Nanobody swaps against a Flavobacteriaceae endonuclease

A methionine, with its flexible, sulfur-bearing side chain, sits among tyrosines and lysines on a mostly helical surface of the target, an endonuclease from Flavobacteriaceae. Every structure and outcome here is a model's prediction, untested by experiment.

The target sequence is: MYYVYILYSASLNKYYVGHTENVDLRLDQHNTKFFKNSWTAHSDDWIIFHTILCESKTQALKIERHIKNMKSRKYYFNLVQYSDIELKLKEKYKD

The binder, a nanobody, starts as: EVQLVESGGGLVQPGGSLRLSCAASGRTSDIKTMAWFRQAPGQEREFVAGILLELDFTLYADSVRGRFTNSRDNSKNTLYLQMNSLRAEDTAVYYCAASDDHDLGFSPGDSDDYYWGQGTLVTVSS

A model of the two together, with the target as the first chain:
């Protein structure tokens, strides 16, 4: 199972978008600075903002790229508020 | 640098239909959302319908859901609002709006984040 995730750091007031098979493990990896070269290592207060369960790794990669390209916290809030956007994304990027 | 021109307003009887058009020109490649708002005399502008252009995802105000439909002609950069089963309370000036960010939904207080058309009057009266 693959997930696209959006994290939020209150201390940085910033969002991070990624994909993983295990959201809880990946969140812990960010918060313990496992990824030393990532800019996310500047914070340890990451929380899950939103997750999207994907049907494949390919779909997750395409949806992740889409969300990263938006670069808009308004778009991230739309994903939370309007669940039908997620359905549209999964249909658009269906393998 | 985005120009929006509405058309299609007019007088219609209750239960009737109208189709509004909004033609966008200028730097339209930066536009991420478009929307319809309306303003009755003495009232604030209220959200009617909005669309995320990349996904063709449309959000409707509860008062128009099931009666109004957004659609687009990508070749003409034109947004349409099909208004069916019109009621007297739908009487208003209808404004087309566009945003270069992903503004969508109920917060018309963010009107400074939109490019606006001049409006087209819809009157629903016997």
């Amino acid at each position: 199972m693959y997930y696209v995730y959006i994290l939020y750091s209150a201390s940085l007031n910033k969002y991070y978008v990624g994909h993983t098979e295990n959201v809880d493990l990946r969140l812990d990896q960010h918060n313990t600075k496992f990824f030393k070269n990532s800019w996310t290592a500047h914070s340890d207060d990451w929380i899950i903002f939103h997750t999207i369960l994907c049907e494949s790794k390919t779909q997750a990669l395409k949806i992740e790229r889409h969300i990263k390209n938006m670069k808009s916290r308004k778009y991230y809030f739309n994903l939370v508020q309007y669940s039908d956007i997620e359905l549209k994304l999964k249909e658009k990027y269906k393998d | 640098e985005v120009q929006l021109v509405e058309s299609g307003g007019g007088l219609v009887q209750p239960g009737g239909s109208l189709r509004l058009s909004c033609a966008a020109s200028g730097r339209t490649s930066d536009i991420k959302t478009m929307a319809w708002f309306r303003q009755a005399p003495g009232q604030e502008r209220e959200f009617v319908a909005g669309i995320l252009l990349e996904l063709d995802f449309t959000l409707y105000a509860d008062s128009v859901r099931g009666r109004f439909t957004n659609s687009r002609d990508n070749s003409k950069n034109t947004l349409y609002l099909q208004m069916n089963s019109l009621r007297a309370e739908d009487t208003a000036v209808y404004y087309c709006a566009a945003s270069d960010d992903h503004d969508l939904g109920f917060s018309p207080g963010d009107s400074d984040d939109y490019y606006w058309g001049q409006g087209t009057l819809v009157t629903v009266s016997s």

Numbering runs sequentially along each chain, without an antibody scheme. Each step modifies the best design so far, called the current lead, and is compared with it.

What does L104W do, given that the binder's L104, in CDR3, rests against the target's N78 and Y82? Computed binding goes down, and the starting design remains the lead. The variant cannot be placed reliably, but the bulky indole may be too large for this spot.

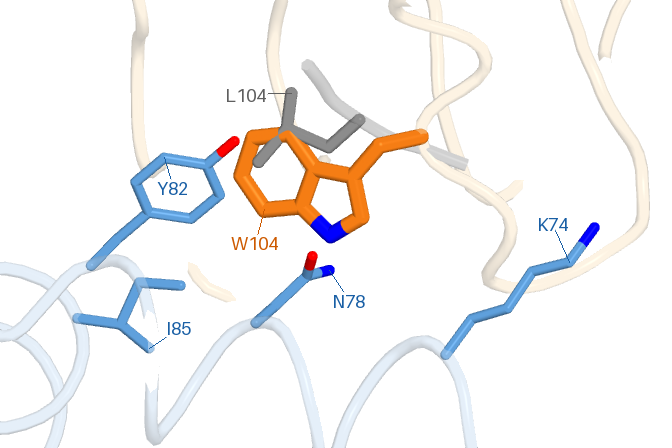
L104W overlaid on the earlier pose, with the old side chain gray, the new one orange, and target K74, N78, Y82 and I85 blue. Only one of the repeated predictions is pictured each time, with dashes for its possible hydrogen bonds; only those that persist from model to model count as bonds in the text.

How does L59F fare in CDR2, where the leucine touches target Y82? It ranks lower and is dropped. With no dependable binding pose, contacts cannot explain why an aromatic ring serves less well.

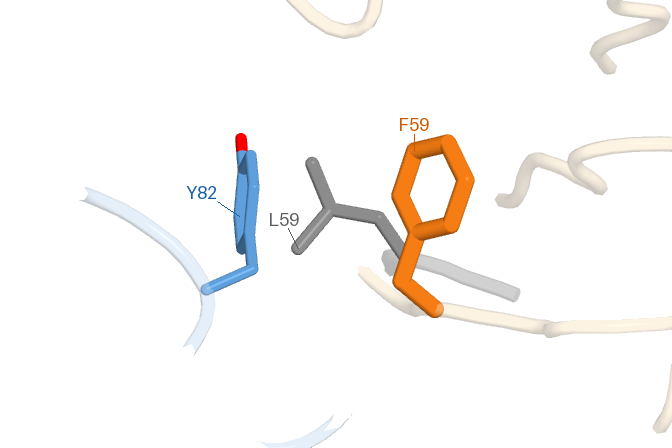
L59F beside target Y82.

What about L104I, which reshapes the leucine lying against target N78 and Y82? The swap is predicted to be beneficial and gives a new lead. I104 keeps both contacts and adds a backbone hydrogen bond with N78, while binder H102 loses its own. The binder's L52 and F57 reach target M70 and K88, respectively, and its D110 replaces D103 in a salt bridge to target K74. Branching nearer the backbone may reseat the loop.

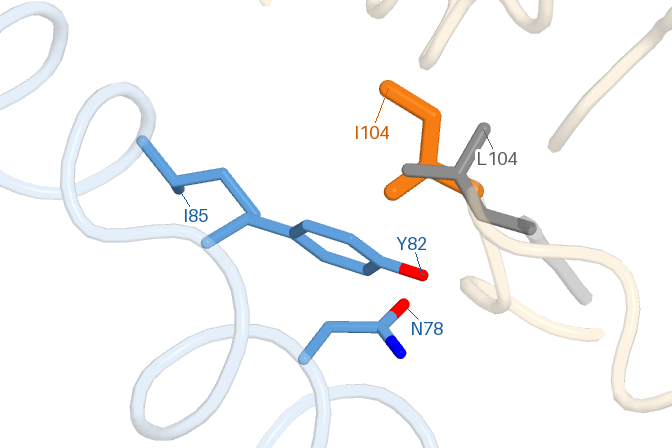
L104I with target N78, Y82 and I85.

What follows from combining L59E, D103S and D113W? Binder L59 touches target Y82, binder D103 meets target K74 and hydrogen-bonds to N78, and binder D113 has no lasting contact. The predicted effect is strongly negative, so none is kept. The pose is uncertain, and no single swap can be blamed.

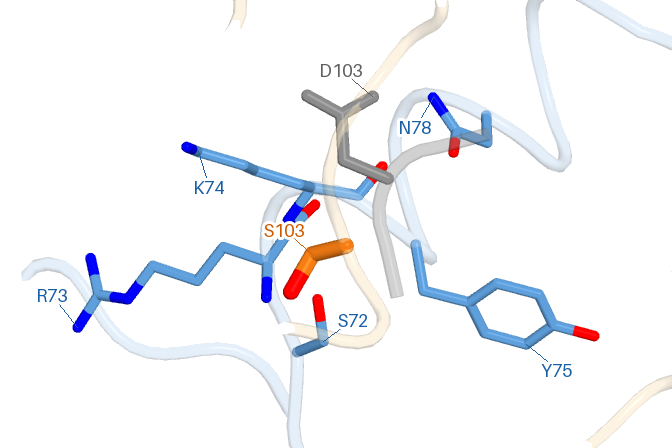
D103S overlaid on the earlier pose, near target S72, R73, K74, Y75 and N78.

How do E54D, H102F and D103N work together? In CDR2, E54 touches target M70. In CDR3, H102 lies against target M70 and Y75 and bonds to the methionine's backbone, while D103 meets target K74 and N78. Computed binding goes up, and all three enter the lead. D54 hydrogen-bonds to target H66 and Y75, F102 covers target M70, S72 and Y75 with a backbone bond to N78, and N103 bonds to target K74. A shorter acid and a more hydrophobic ring plausibly fit this patch, though credit cannot be divided.

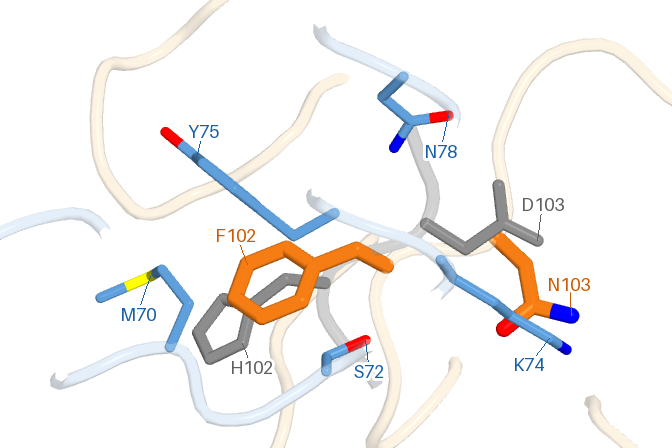
H102F and D103N with target M70, S72, K74, Y75 and N78.

What happens with D54T, where the aspartate bonds to target H66 and Y75 and touches M70? The variant ranks far lower and is discarded. T54 only grazes target K92, and the binder's L55 and F57 lose target K88. Threonine's hydroxyl probably cannot replace the carboxylate's hydrogen bonds.

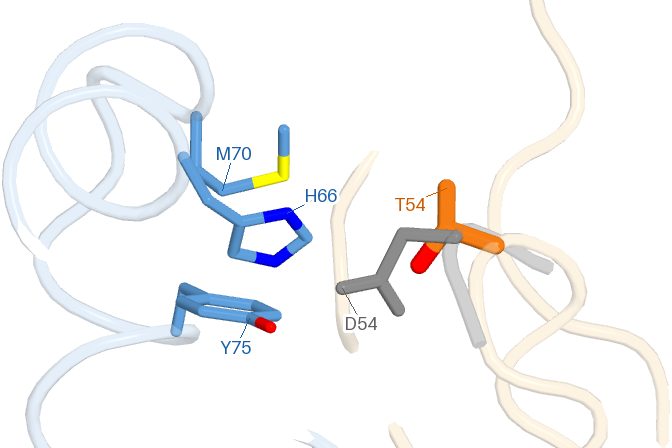
D54T with target H66, M70 and Y75.

Does F106Y matter, at a CDR3 position with no persistent target contact? Its predicted effect is positive, and it joins the lead. Y106 makes no stable contact here either, so the contacts leave the gain unexplained.

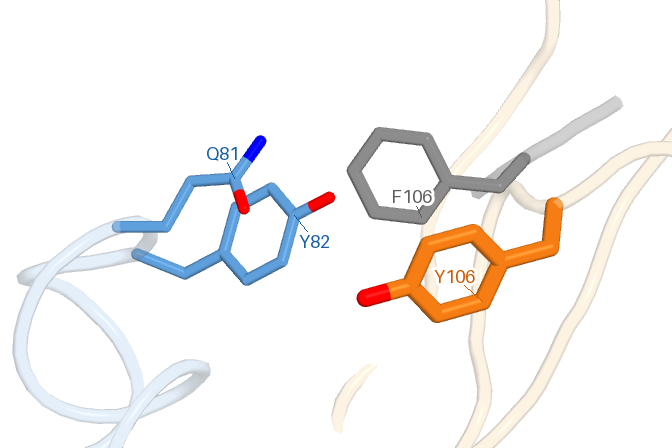
F106Y near target Q81 and Y82.

What does I104N do to a binder whose isoleucine leans on target Y82? Computed binding falls sharply, and I104 stays. No reliable pose emerges. Asparagine is similar in size but polar, which suggests that this position needs hydrophobic character.

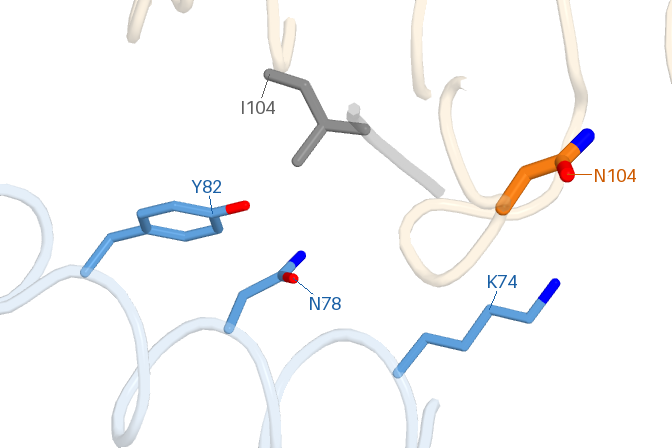
I104N overlaid on the earlier pose, near target K74, N78 and Y82.

How does L55E fare, replacing a CDR2 leucine nestled among target H66, K88, L89 and K92? It is predicted to be strongly deleterious and is dropped. The model finds no convincing placement. Despite the nearby lysines, the spot probably favors nonpolar contact with their hydrocarbon stems and with L89.

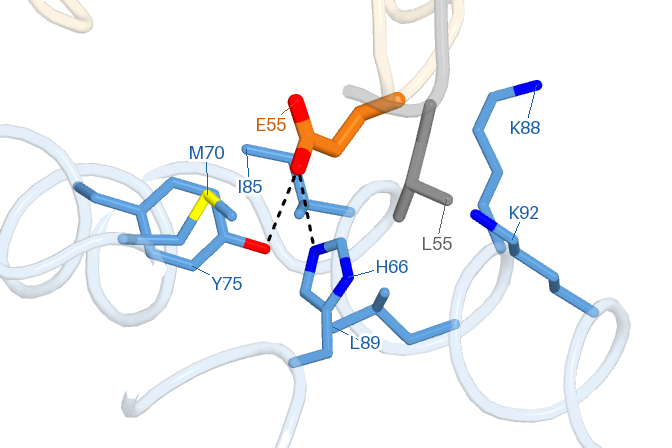
L55E with target H66, M70, Y75, I85, K88, L89 and K92.

What if D54T is paired with N103D, when the aspartate bonds to target H66 and Y75 and the asparagine touches target K74? The pair ranks far below the current lead, which stands. D103 forms a salt bridge with K74, but T54 merely brushes target H66 and K92. Since D54T alone also fares badly, its lost bonds are the likely cause.

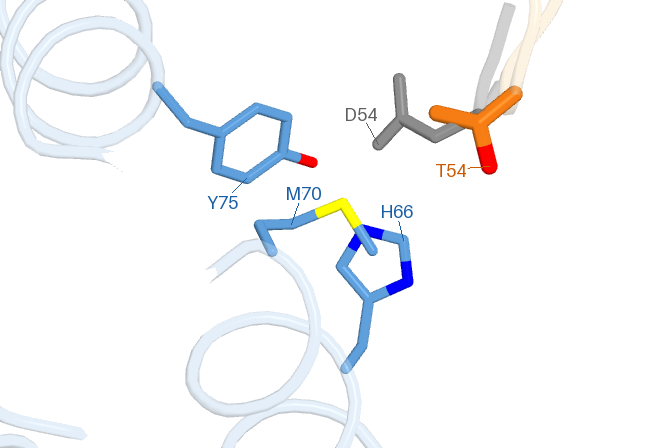
D54T beside target H66, M70 and Y75.

What comes of D101N, at a CDR3 aspartate that hydrogen-bonds to target S72 and forms a salt bridge with K74? Computed binding goes down steeply, so D101 is retained. N101 loses both interactions and hardly reaches K74. Because the two side chains are so alike in shape, the negative charge appears to be what matters.

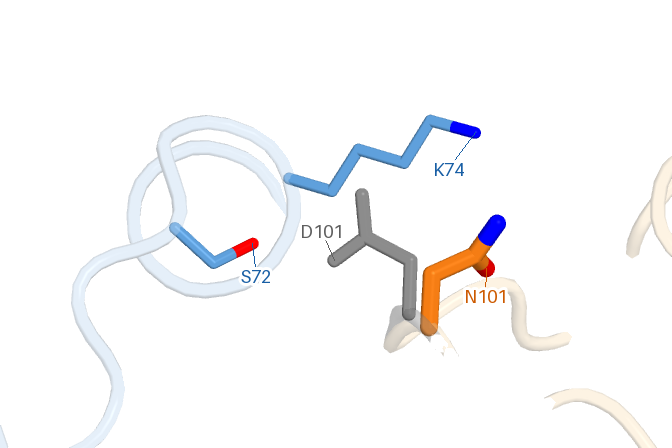
D101N with target S72 and K74.

How does L55R, a positive charge, compare with the leucine that contacts target H66, K88, L89 and K92? It ranks much lower, leaving the lead unchanged. Its pose is unresolved, but charge of either sign seems ill suited to this spot.

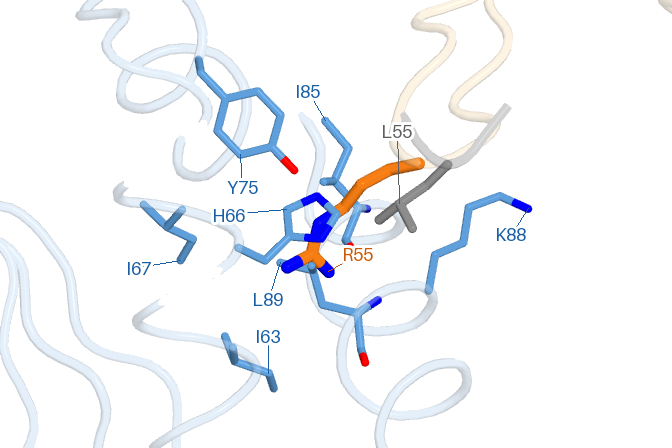
L55R overlaid on the earlier pose, near target I63, H66, I67, Y75, I85, K88 and L89.

What do F57Y, F102Y and N103R do jointly? F57, in CDR2, spans target Y82, D84, I85 and K88, while F102 covers target M70, S72 and Y75, and N103 touches target K74. The predicted effect is negative, and the set is dropped. Both tyrosines keep the old contacts, whereas R103 puts a positive charge next to K74. Repulsion is a plausible cause, though the added hydroxyls may contribute.

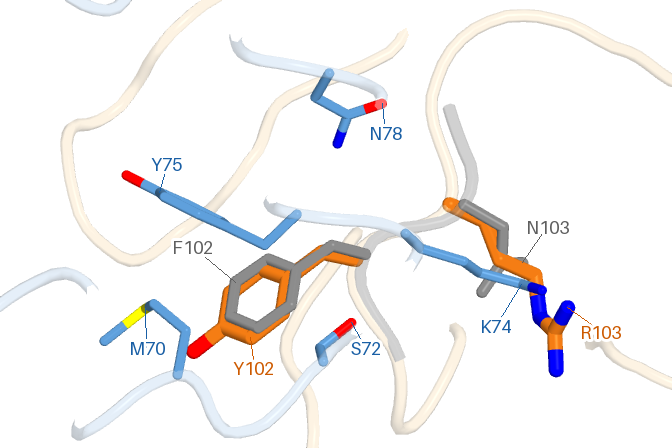
F102Y and N103R with target M70, S72, K74, Y75 and N78.

What about L55S, which shrinks the side chain lying among target H66, K88, L89 and K92? Computed binding drops markedly, and leucine stays. This variant also lacks a trustworthy pose. Serine is uncharged, so lost hydrophobic packing best explains all three replacements.

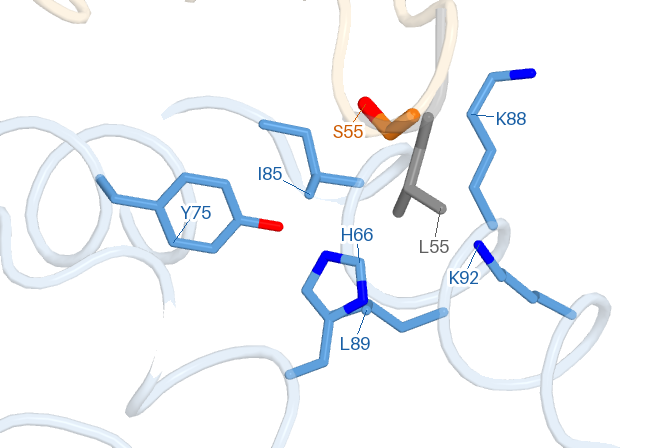
L55S overlaid on the earlier pose, near target H66, Y75, I85, K88, L89 and K92.

How do F57L and N103G fare, trimming the ring on target Y82, D84, I85 and K88 and the amide on target K74? The pair ranks higher and becomes the current lead. L57 keeps all those partners except Y82, and G103 skims target S72, K74, Y75 and N78. The binder's L52 and L59 gain target I85, and its framework R65 forms a salt bridge with target D84, while its D54 loses target H66 and M70. Smaller side chains may let the nanobody settle differently.

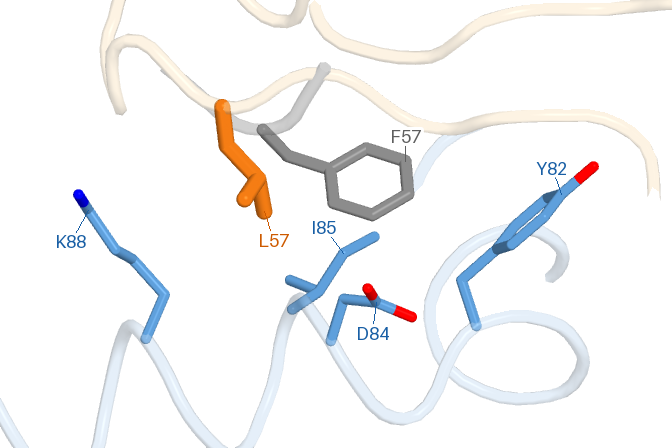
F57L with target Y82, D84, I85 and K88.

What does G103N alone do, restoring asparagine where glycine lightly meets target S72, K74, Y75 and N78? It is predicted to be deleterious, so glycine stays. N103 scarcely touches K74. Binder D54 regains bonds to target H66 and Y75, but the binder's R65 and D101 lose their salt bridges and its L59 loses target I85. Glycine itself therefore seems to help, perhaps by making room for those contacts.

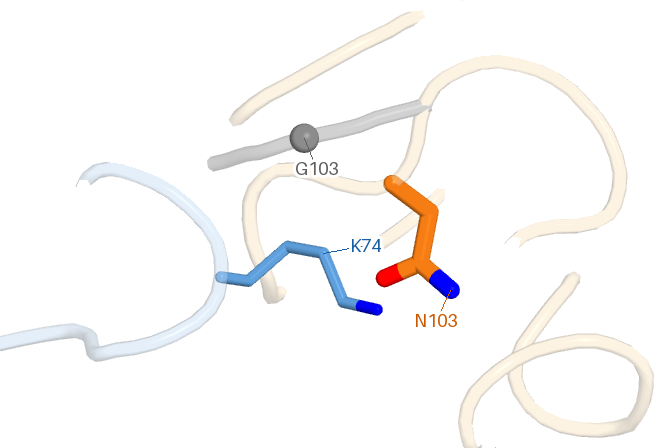
G103N near target K74, with the earlier binder overlaid on the new pose.

And G103Q, a longer amide in place of the glycine that skims target S72, K74, Y75 and N78? The predicted effect is strongly negative, and the lead holds. Q103 hydrogen-bonds to K74, but the same contacts shift as with asparagine, including the loss of both salt bridges. The new bond apparently cannot repay that disruption.

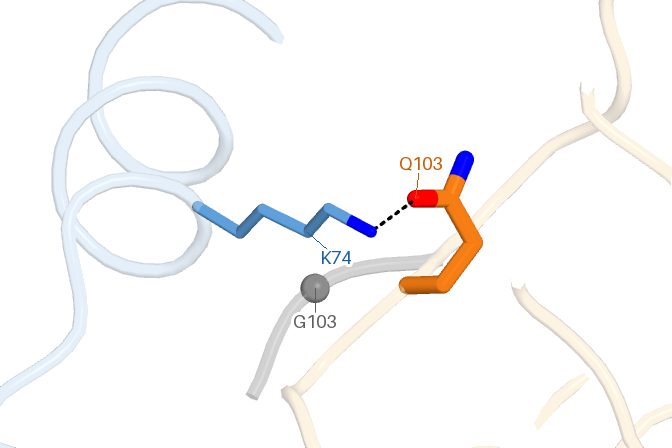
G103Q near target K74, with the earlier binder overlaid on the new pose.

The best design carries E54D, F57L, H102F, D103G, L104I and F106Y. Its computed binding is far above the start's, and its interface is modelled with confidence.

Its sequence is: EVQLVESGGGLVQPGGSLRLSCAASGRTSDIKTMAWFRQAPGQEREFVAGILLDLDLTLYADSVRGRFTNSRDNSKNTLYLQMNSLRAEDTAVYYCAASDDFGIGYSPGDSDDYYWGQGTLVTVSS

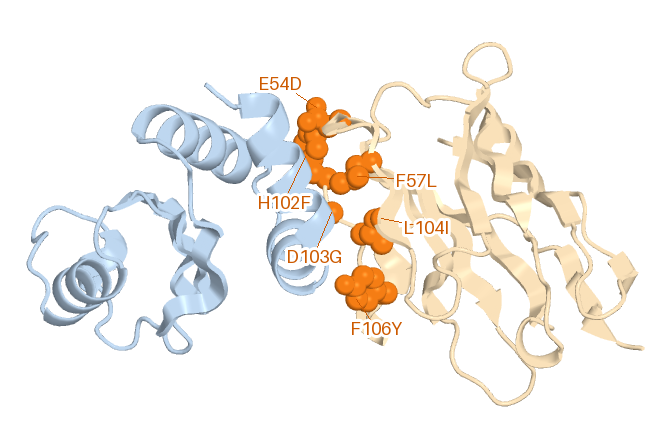
The final complex, with the target pale blue, the binder pale orange, and side chains that differ from the start as orange spheres.

Against this target, the predictions favor a hydrophobic CDR2, with leucines at binder positions 52, 55, 57 and 59 covering target Y82, I85, K88 and L89, and binder R65 pairing with target D84 alongside. In CDR3 they favor an acid at 101 for target S72 and K74, supported by binder D110 and D113, plus glycine at 103 and isoleucine at 104. Binder Y106 ends up against target Q81 and Y82, and binder F102 against target M70, although neither F102 nor L57 is shown to help alone. Aspartate is preferred to threonine at binder position 54, even though its contacts fade in the final pose.

On the binder, the predictions argue against charged or small polar residues at 55, phenylalanine at 59, a neutral amide at 101, amides or possibly a positive charge at 103, and a bulky or polar residue at 104.